The surface this binder covers is an exposed face of β-strands, edged by loops, on a carboxypeptidase regulatory-like domain-containing protein from Halococcus. An 84-residue minibinder lays two helices against it. All structures and binding effects described here are computed, and none has been measured.

Target sequence: MVLIIGHTAAADVAVSPTSKEAPVSDHPGQRSLDVEVSSDGEALDNTAVTIINDKTKDQVFSGFTDSAGQVNVTLPQGKYTVVAQGKSKQTNLNKDQTVGFELNGDERPKG

Starting binder: MEEEEFEFEFDFEDEEEASDFYEQLRKMMESMQRDMNERLQALQAQGASASEVRRLRRQFRTQFRANAKMYRAYREREAAKKAA

Predicted complex (target, then binder):
């Protein structure tokens, strides 16, 4: 009597939740650029943001901030100009960067 | 004060402005202006207050001007490189 019962109680826990981590931040050619826009400390949604590659002059992003006042993009390393609300800031995206705009100065009457 | 609708025209009349590079920038600026206007109109139709719409319109105009200024500076830099 040969008893080869494949005891498949190894219902292996298909634990896929840990694979939710897709770490791409260590990729040598890509960096995260987060843009945050606020006025008087309040996050501003619907705020236009433009990001331009300073060397190629390519517009690599054009859109609006979300409900948290943010734009999040992944771009190749390089120098970029971020334009929001009449201000521009240059950043060197040699690492993950956050560029913030506080726009209360734009509310001043120019007069 | 006739600027109720956000209306900005970016006009490229030179032949060099018709290059593929400048044409791409022009299309992006025109798309941004249209998207800004559509967003403002949608907010007005949804009952956003006049002061909220006016504030956003001002912010959009400022952004559009900043983009146009930067684009113009790039064009001037390109022309200076060719002259030099």
């Amino acid at each position: 009597m040969v008893l080869i019962i494949g005891h498949t109680a190894a219902a292996d826990v298909a634990v896929s939740p840990t694979s939710k981590e897709a770490p791409v931040s260590d990729h040598p050619g890509q960096r995260s650029l987060d843009v945050e826009v606020s006025s008087d400390g309040e996050a501003l949604d619907n705020t236009a943001v433009t990001i331009i590659n300073d060397k190629t002059k390519d517009q690599v992003f054009s859109g609006f901030t979300d409900s948290a006042g943010q734009v999040n993009v992944t771009l190749p390393q390089g120098k970029y100009t971020v334009v929001a609300q009449g201000k521009s800031k240059q950043t060197n995206l040699n690492k993950d960067q956050t560029v913030g705009f506080e726009l209360n100065g734009d509310e001043r009457p120019k007069g | 004060m006739e600027e109720e609708e956000f209306e900005f025209e970016f006009d490229f009349e030179d032949e060099e402005e018709a290059s593929d590079f400048y044409e791409q920038l022009r299309k992006m600026m025109e798309s941004m202006q249209r998207d800004m206007n559509e967003r403002l109109q949608a907010l007005q139709a949804q009952g956003a207050s006049a002061s909220e719409v006016r504030r956003l319109r001002r912010q959009f105009r400022t952004q559009f001007r900043a983009n146009a200024k930067m684009y113009r500076a790039y064009r001037e830099r390109e022309a200076a490189k060719k002259a030099a």

Each round makes substitutions in the working design, the best binder so far. Residues belong to the binder unless marked as the target's.

Round 1 makes p.Arg39Tyr in the first helix, where arginine hydrogen-bonds to target Asn46 and rests against target Phe64. Seemingly, the variant's predicted affinity is far lower than the working design's. No reliable pose emerges. A rigid ring probably cannot reproduce arginine's combination of flexible stalk and hydrogen-bonding tip.

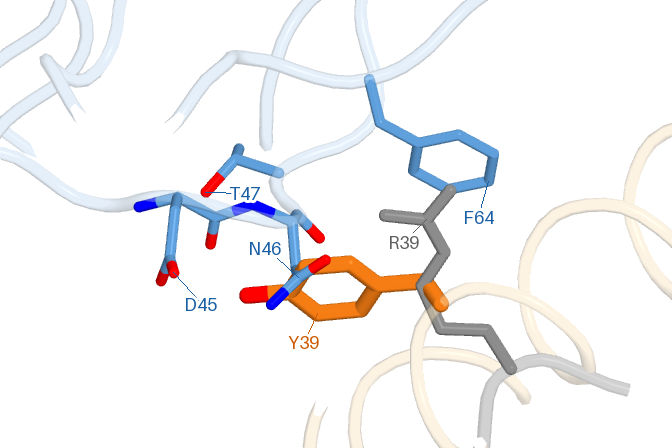
p.Arg39Tyr overlaid on the earlier pose near target Asn46 and Phe64, with the old side chain gray, the new one orange and target residues blue. Here and below, any dashes link polar atoms that lie close in one sampled model; the text goes by what most predictions agree on, which may be fewer bonds.

Round 2 pairs p.Arg39Trp, at the same site, with p.Arg77Tyr, which removes a second-helix positive charge near target Lys57. The computed verdict is greatly reduced binding. The binder cannot be placed with confidence, and any relief of charge repulsion may be swamped by losing Arg39.

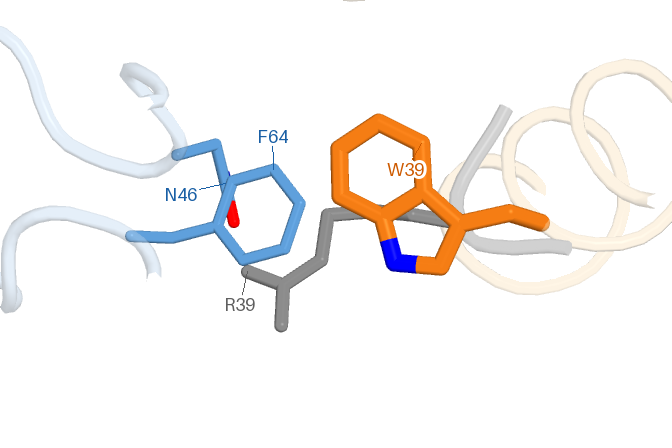
p.Arg39Trp overlaid on the earlier pose, beside target Asn46 and Phe64.

Round 3 combines p.Asp35Ile, p.Arg39Leu and p.Thr62Tyr. Asp35, like Arg39, touches target Phe64, while Thr62 in the second helix meets target Gln85. For this variant, modelled affinity decreases sharply, and the pose is uncertain. Leucine cannot hydrogen-bond to target Asn46, although the substitutions' effects are inseparable.

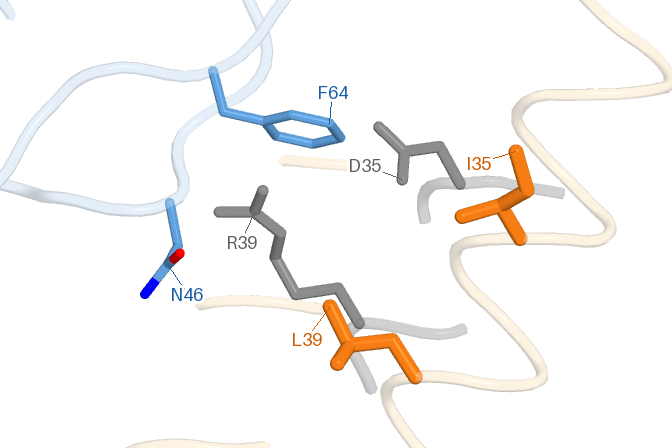
p.Arg39Leu and p.Asp35Ile overlaid on the earlier pose, near target Asn46 and Phe64.

Round 4 joins p.Arg39Tyr with p.Phe21Ile and p.Gln59Asn. Phe21, in the first helix, has no lasting target contact; Gln59, in the second, hydrogen-bonds to target Gln85. Predicted affinity turns out far lower, with no dependable pose. Tyr39 alone was enough for that, so we learn little about its companions.

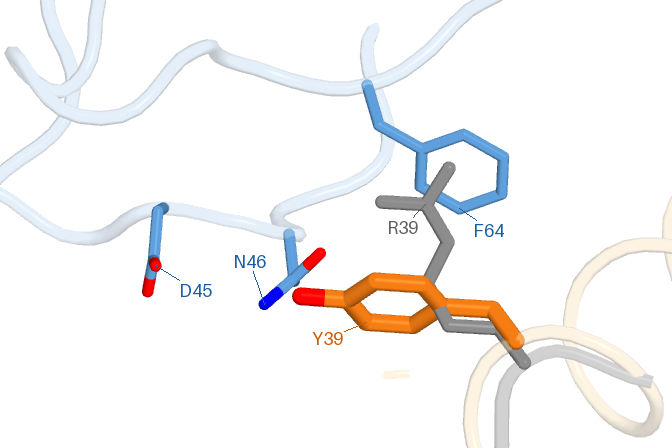
p.Arg39Tyr overlaid on the earlier pose, with target Asp45, Asn46 and Phe64.

Round 5 tries p.Tyr74Lys in the second helix, where tyrosine hydrogen-bonds to target Asp54 and leans on target Lys57. The variant's affinity appears lower in the prediction. Its placement is doubtful, but trading a ring for a positive charge beside a target lysine is a plausible cause.

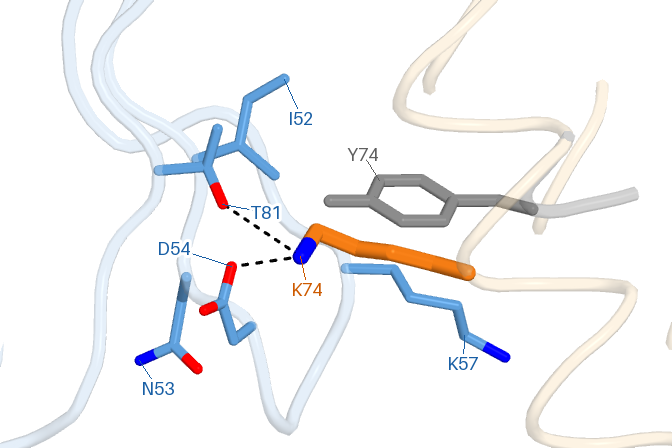
p.Tyr74Lys near target Ile52, Asp54 and Lys57.

Round 6 brings p.Met28Glu, p.Arg39Glu and p.Thr62Arg. Met28, in the first helix, touches target Gln59; Arg39 meets target Asn46 and Phe64, and Thr62 target Gln85. The predicted verdict is much weaker binding, without a trustworthy pose. Charge reversal at position 39 is one suspect, burial of new charges another.

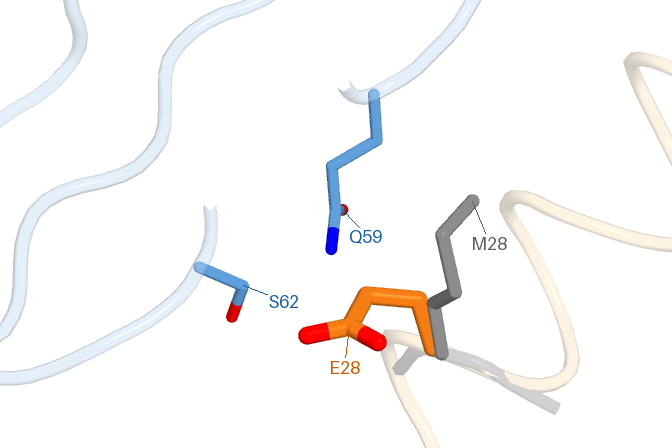
p.Met28Glu overlaid on the earlier pose, beside target Gln59 and Ser62.

Round 7 makes p.Gln59Leu, removing the glutamine that hydrogen-bonds to target Gln85. Computed affinity increases, and this becomes the working design. Leucine only grazes target Asn46, but the whole binder shifts: Met28 leaves target Gln59 for target Thr50 and Val83, Gln24 reaches target Lys57, and Gln63 gives up contacts with target Ala48 and Val83. The gain probably comes from this reseating more than from leucine's own contact.

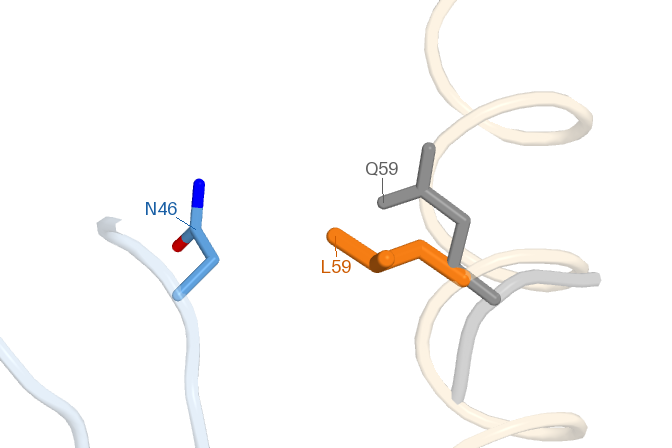
p.Gln59Leu near target Asn46, with the old binder overlaid on the new pose.

Round 8 tests p.Tyr71Val at a second-helix position with no persistent target contact. Predicted affinity comes out higher, and the substitution is kept. Valine makes no steady contact either, so the interface does not explain the gain.

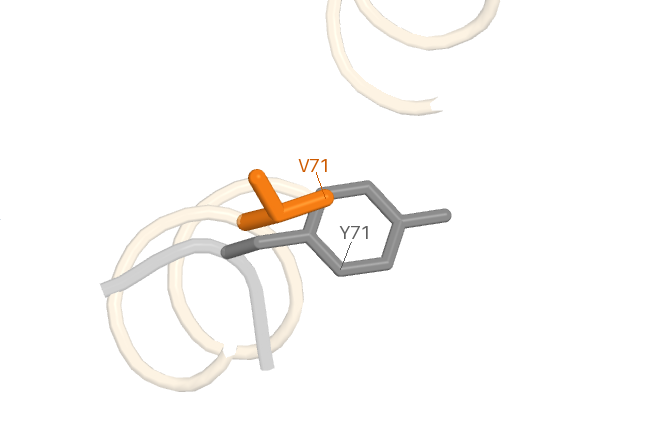
p.Tyr71Val, with no target residue close enough to draw.

Round 9 couples p.Phe8Trp, at a loop position without steady target contact, with p.Arg39Phe, where arginine still meets target Asn46 and Phe64. Seemingly, modelled affinity is far lower, and no convincing pose is found. Phenylalanine has no polar tip for target Asn46, which likely matters, though Trp8 may contribute.

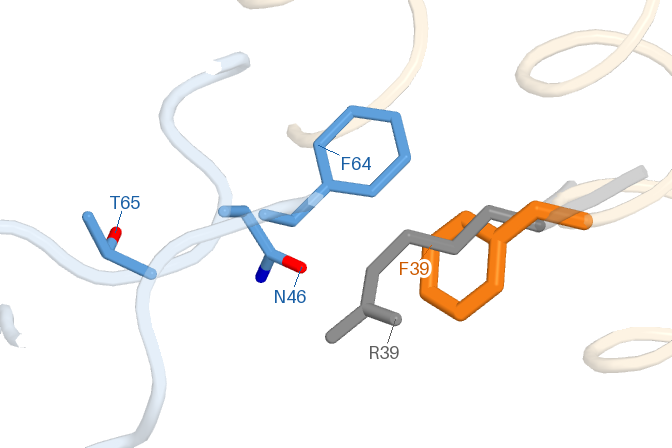
p.Arg39Phe overlaid on the earlier pose, near target Asn46, Phe64 and Thr65.

Round 10 makes p.Glu9Asp, shortening a loop residue that has no regular target partner. The computed verdict is essentially unchanged binding. Aspartate keeps the charge and likewise finds no partner, and the working design retains glutamate.

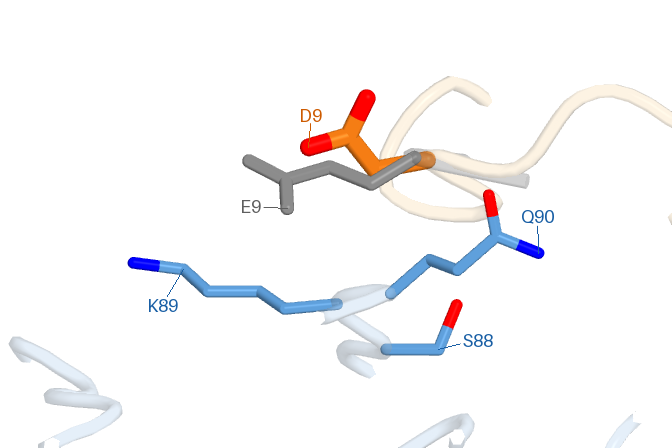
p.Glu9Asp near target Ser88, Lys89 and Gln90.

Round 11 combines p.Glu9Asp, p.Ser31Thr and p.Thr62Tyr. Ser31, in the first helix, brushes target Gln59 and Ser62, while Glu9 and Thr62 currently lack stable contacts. The variant's predicted affinity increases, and all three are carried forward.

Tyr62 lies against target Glu107, Arg108 and Pro109 and hydrogen-bonds to the backbone of target Glu107. Asp9 now bonds to the backbone of target Gln90, Thr31 behaves like the serine, and Phe12 and Glu17 reach target Lys57. Tyrosine's longer reach is an attractive explanation, especially as Asp9 alone was neutral, but it is never tested by itself.

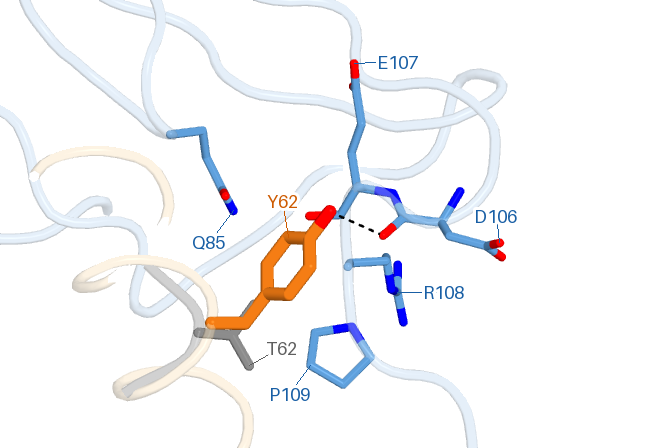
p.Thr62Tyr with target Gln85, Glu107, Arg108 and Pro109.

Round 12 makes p.Asn67Asp and p.Met70Phe in the second helix. Asn67 hydrogen-bonds to the backbone of target Gly86, and Met70 sits on target Val83 and Gly86. Modelled affinity turns out higher, so both join the working design. Asp67 bonds to the backbone of both target Gln85 and Gly86, Phe70 extends to target Ser88, and Leu59 gains target Arg108. Carboxylates accept backbone hydrogen bonds well, and flat rings fit over glycine, so either substitution could be responsible.

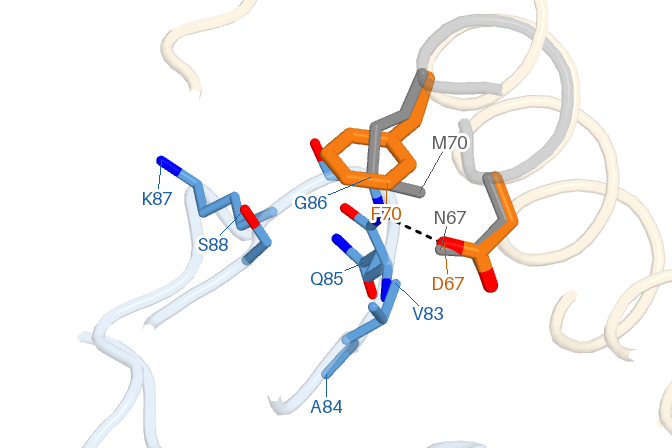
p.Asn67Asp and p.Met70Phe beside target Val83, Gln85, Gly86 and Ser88.

Round 13 tries p.Gln63Asp. This second-helix glutamine hydrogen-bonds to the backbone of target Asn46 and Ala48 and touches target Thr47 and Gln85. The variant's affinity appears far lower in the model, and its pose is unresolved. Aspartate is shorter, charged and unable to donate hydrogen bonds, so it probably cannot satisfy that stretch of backbone.

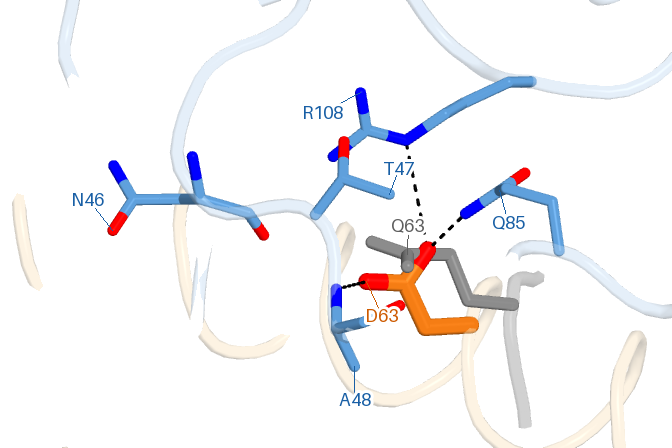
p.Gln63Asp among target Asn46, Thr47, Ala48 and Gln85.

Round 14 makes p.Phe12Tyr in the loop, where phenylalanine rests on target Asp54 and Lys57. The predicted verdict is reduced binding. Tyr12 holds no steady contact, and Asp9 loses target Lys89 and Gln90. The added hydroxyl seems to unsettle the surrounding loop.

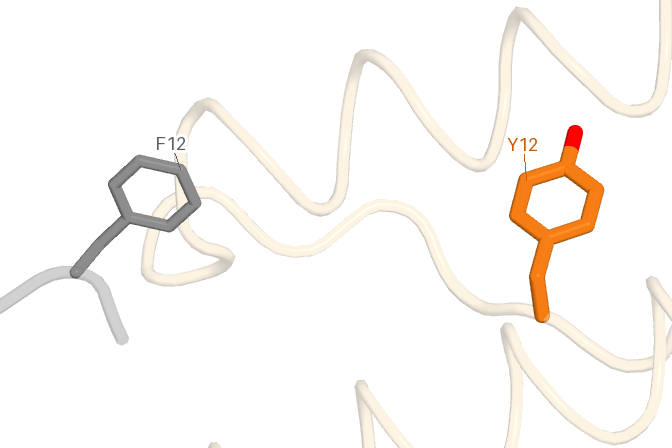
p.Phe12Tyr, with the old binder overlaid on the new pose and no target residue close enough to draw.

Round 15 puts p.Phe12Asp at that same contact with target Asp54 and Lys57. Computed affinity decreases. Aspartate forms no lasting pair with the lysine, and Asp9 again lets go. Both replacements are more polar, suggesting that a plain hydrophobic ring helps position this loop.

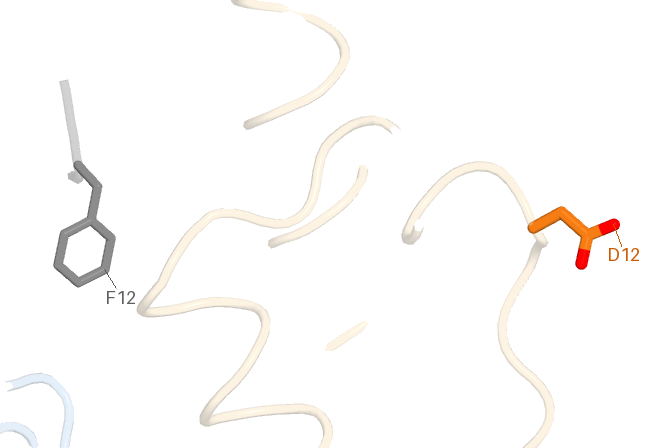
p.Phe12Asp, with the old binder overlaid on the new pose and no target residue within drawing range.

Round 16 combines p.Phe10Met, p.Phe60Gln and p.Tyr62Phe. Phe10 in the loop touches target Thr81, Phe60 in the second helix meets target Phe64, and Tyr62 covers target Gln85 and Glu107 through Pro109. Predicted affinity turns out far lower. The pose moves: Gln60 loses the target, Phe62 keeps only target Glu107 and Pro109, Met10 switches to target Ile52, Asp54 and Lys57, and Asp9 detaches. Losing the aromatic contact with target Phe64 is a plausible cause, but not an isolated one.

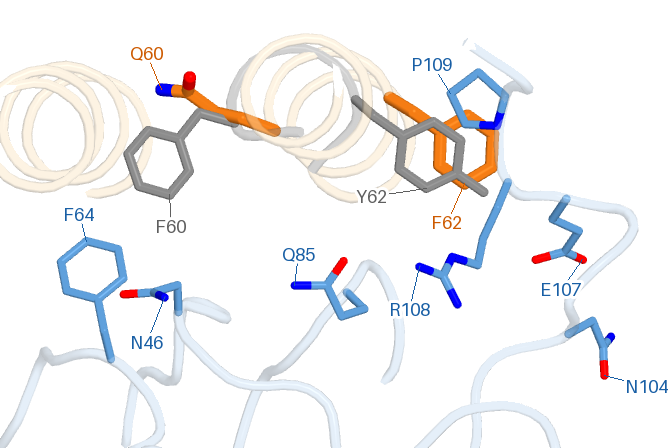
p.Tyr62Phe and p.Phe60Gln near target Phe64, Gln85, Glu107 and Pro109.

Round 17 makes p.Lys27Met, p.Met28Arg and p.Arg39Tyr along the first helix. Lys27 skims target Gln59, Met28 covers target Thr50 and Val83, and Arg39 holds target Asn46 and Phe64. Seemingly, computed affinity is far lower, with no credible pose. Tyr39 may suffice to explain it, though a charge against valine is also likely to be costly.

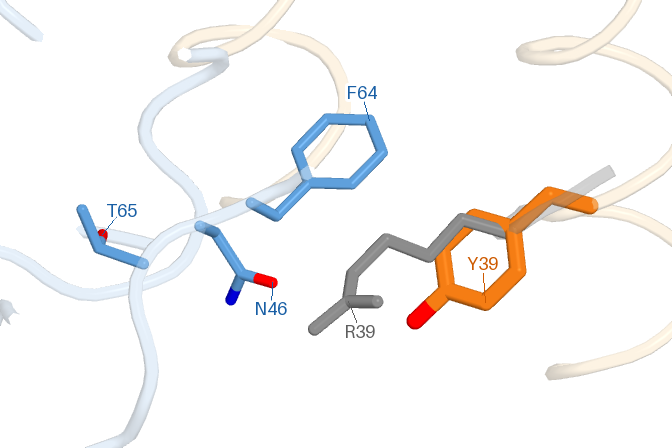
p.Arg39Tyr overlaid on the earlier pose, beside target Asn46, Phe64 and Thr65.

Round 18 tests p.Leu59Arg, where leucine now touches target Arg108, Pro109 and Gly111. The modelled verdict is roughly unchanged binding, so leucine stays. Arg59 instead touches target Leu44 and hydrogen-bonds to target Thr47 and Gln85, while Arg58 loses target Pro109. The new bonds apparently offset the lost packing.

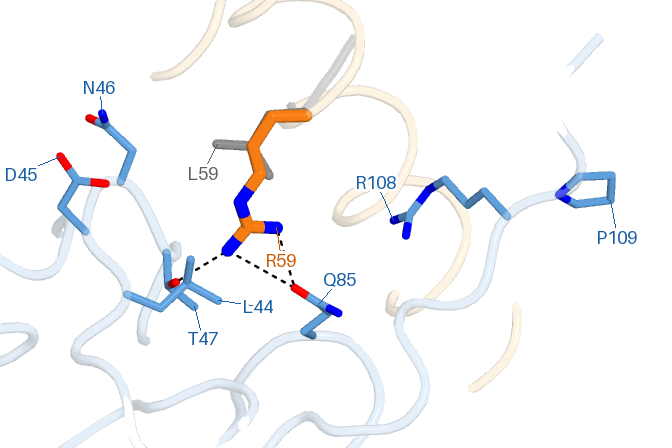
p.Leu59Arg among target Leu44, Thr47, Gln85, Arg108 and Pro109.

Round 19 brings p.Phe10Pro, p.Asp20Glu and p.Gln24Ala. Phe10 touches target Thr81. In the first helix, Asp20 meets target Lys57, and Gln24 lies against target Ile52 and Lys57, hydrogen-bonding to the lysine's backbone. The variant's predicted affinity increases, and all three are kept. Each new residue retains its neighbours, though alanine forfeits the hydrogen bond, so contacts do not explain the gain. Proline may stiffen the loop, and glutamate and alanine may steady the helix.

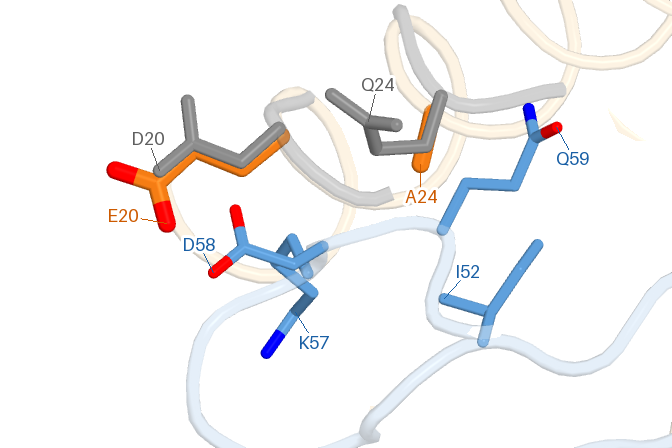
p.Gln24Ala and p.Asp20Glu near target Ile52, Lys57 and Gln59.

That variant is the best overall, with a confidently modelled interface and far stronger predicted binding than the start. It carries the substitutions from rounds 7, 8, 11, 12 and 19.

Final binder: MEEEEFEFDPDFEDEEEASEFYEALRKMMETMQRDMNERLQALQAQGASASEVRRLRRLFRYQFRADAKFVRAYREREAAKKAA

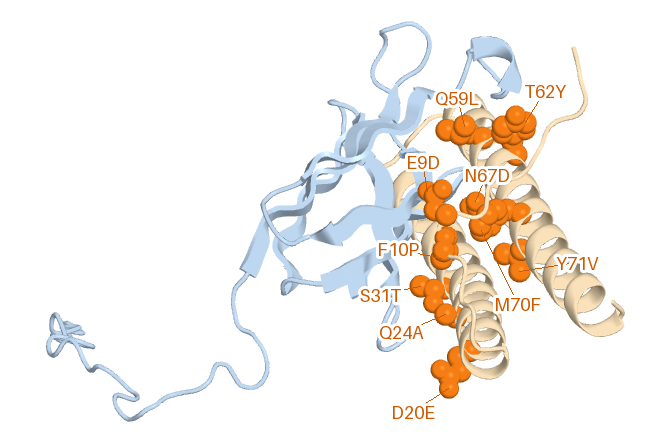
The final complex, with the target pale blue, the binder pale orange and side chains that differ from the start as orange spheres.

What does this target want? The predictions favor long hydrogen-bond donors near target Asn46: Arg39 for that residue and Gln63 for the backbone there and at target Ala48. Around these they favor hydrophobic cover, with Met36 and Phe60 on target Phe64, Met28 on target Thr50 and Val83, and Phe12 against target Asp54 and Lys57. The best model also places Asp67 and Phe70 at the loop around target Gly86, Tyr62 against target Glu107 through Pro109, and Asp9 and Glu17 at target Gln90 and Lys57 respectively. These features were not each tested separately, so their individual worth is less certain. Position 59 accepts leucine or arginine, and valine is preferred to tyrosine at 71 for reasons unknown.

The predictions argue against replacing Arg39, since every variant lacking it fares much worse, and against aspartate at 63, polar replacements for Phe12, and lysine in place of Tyr74.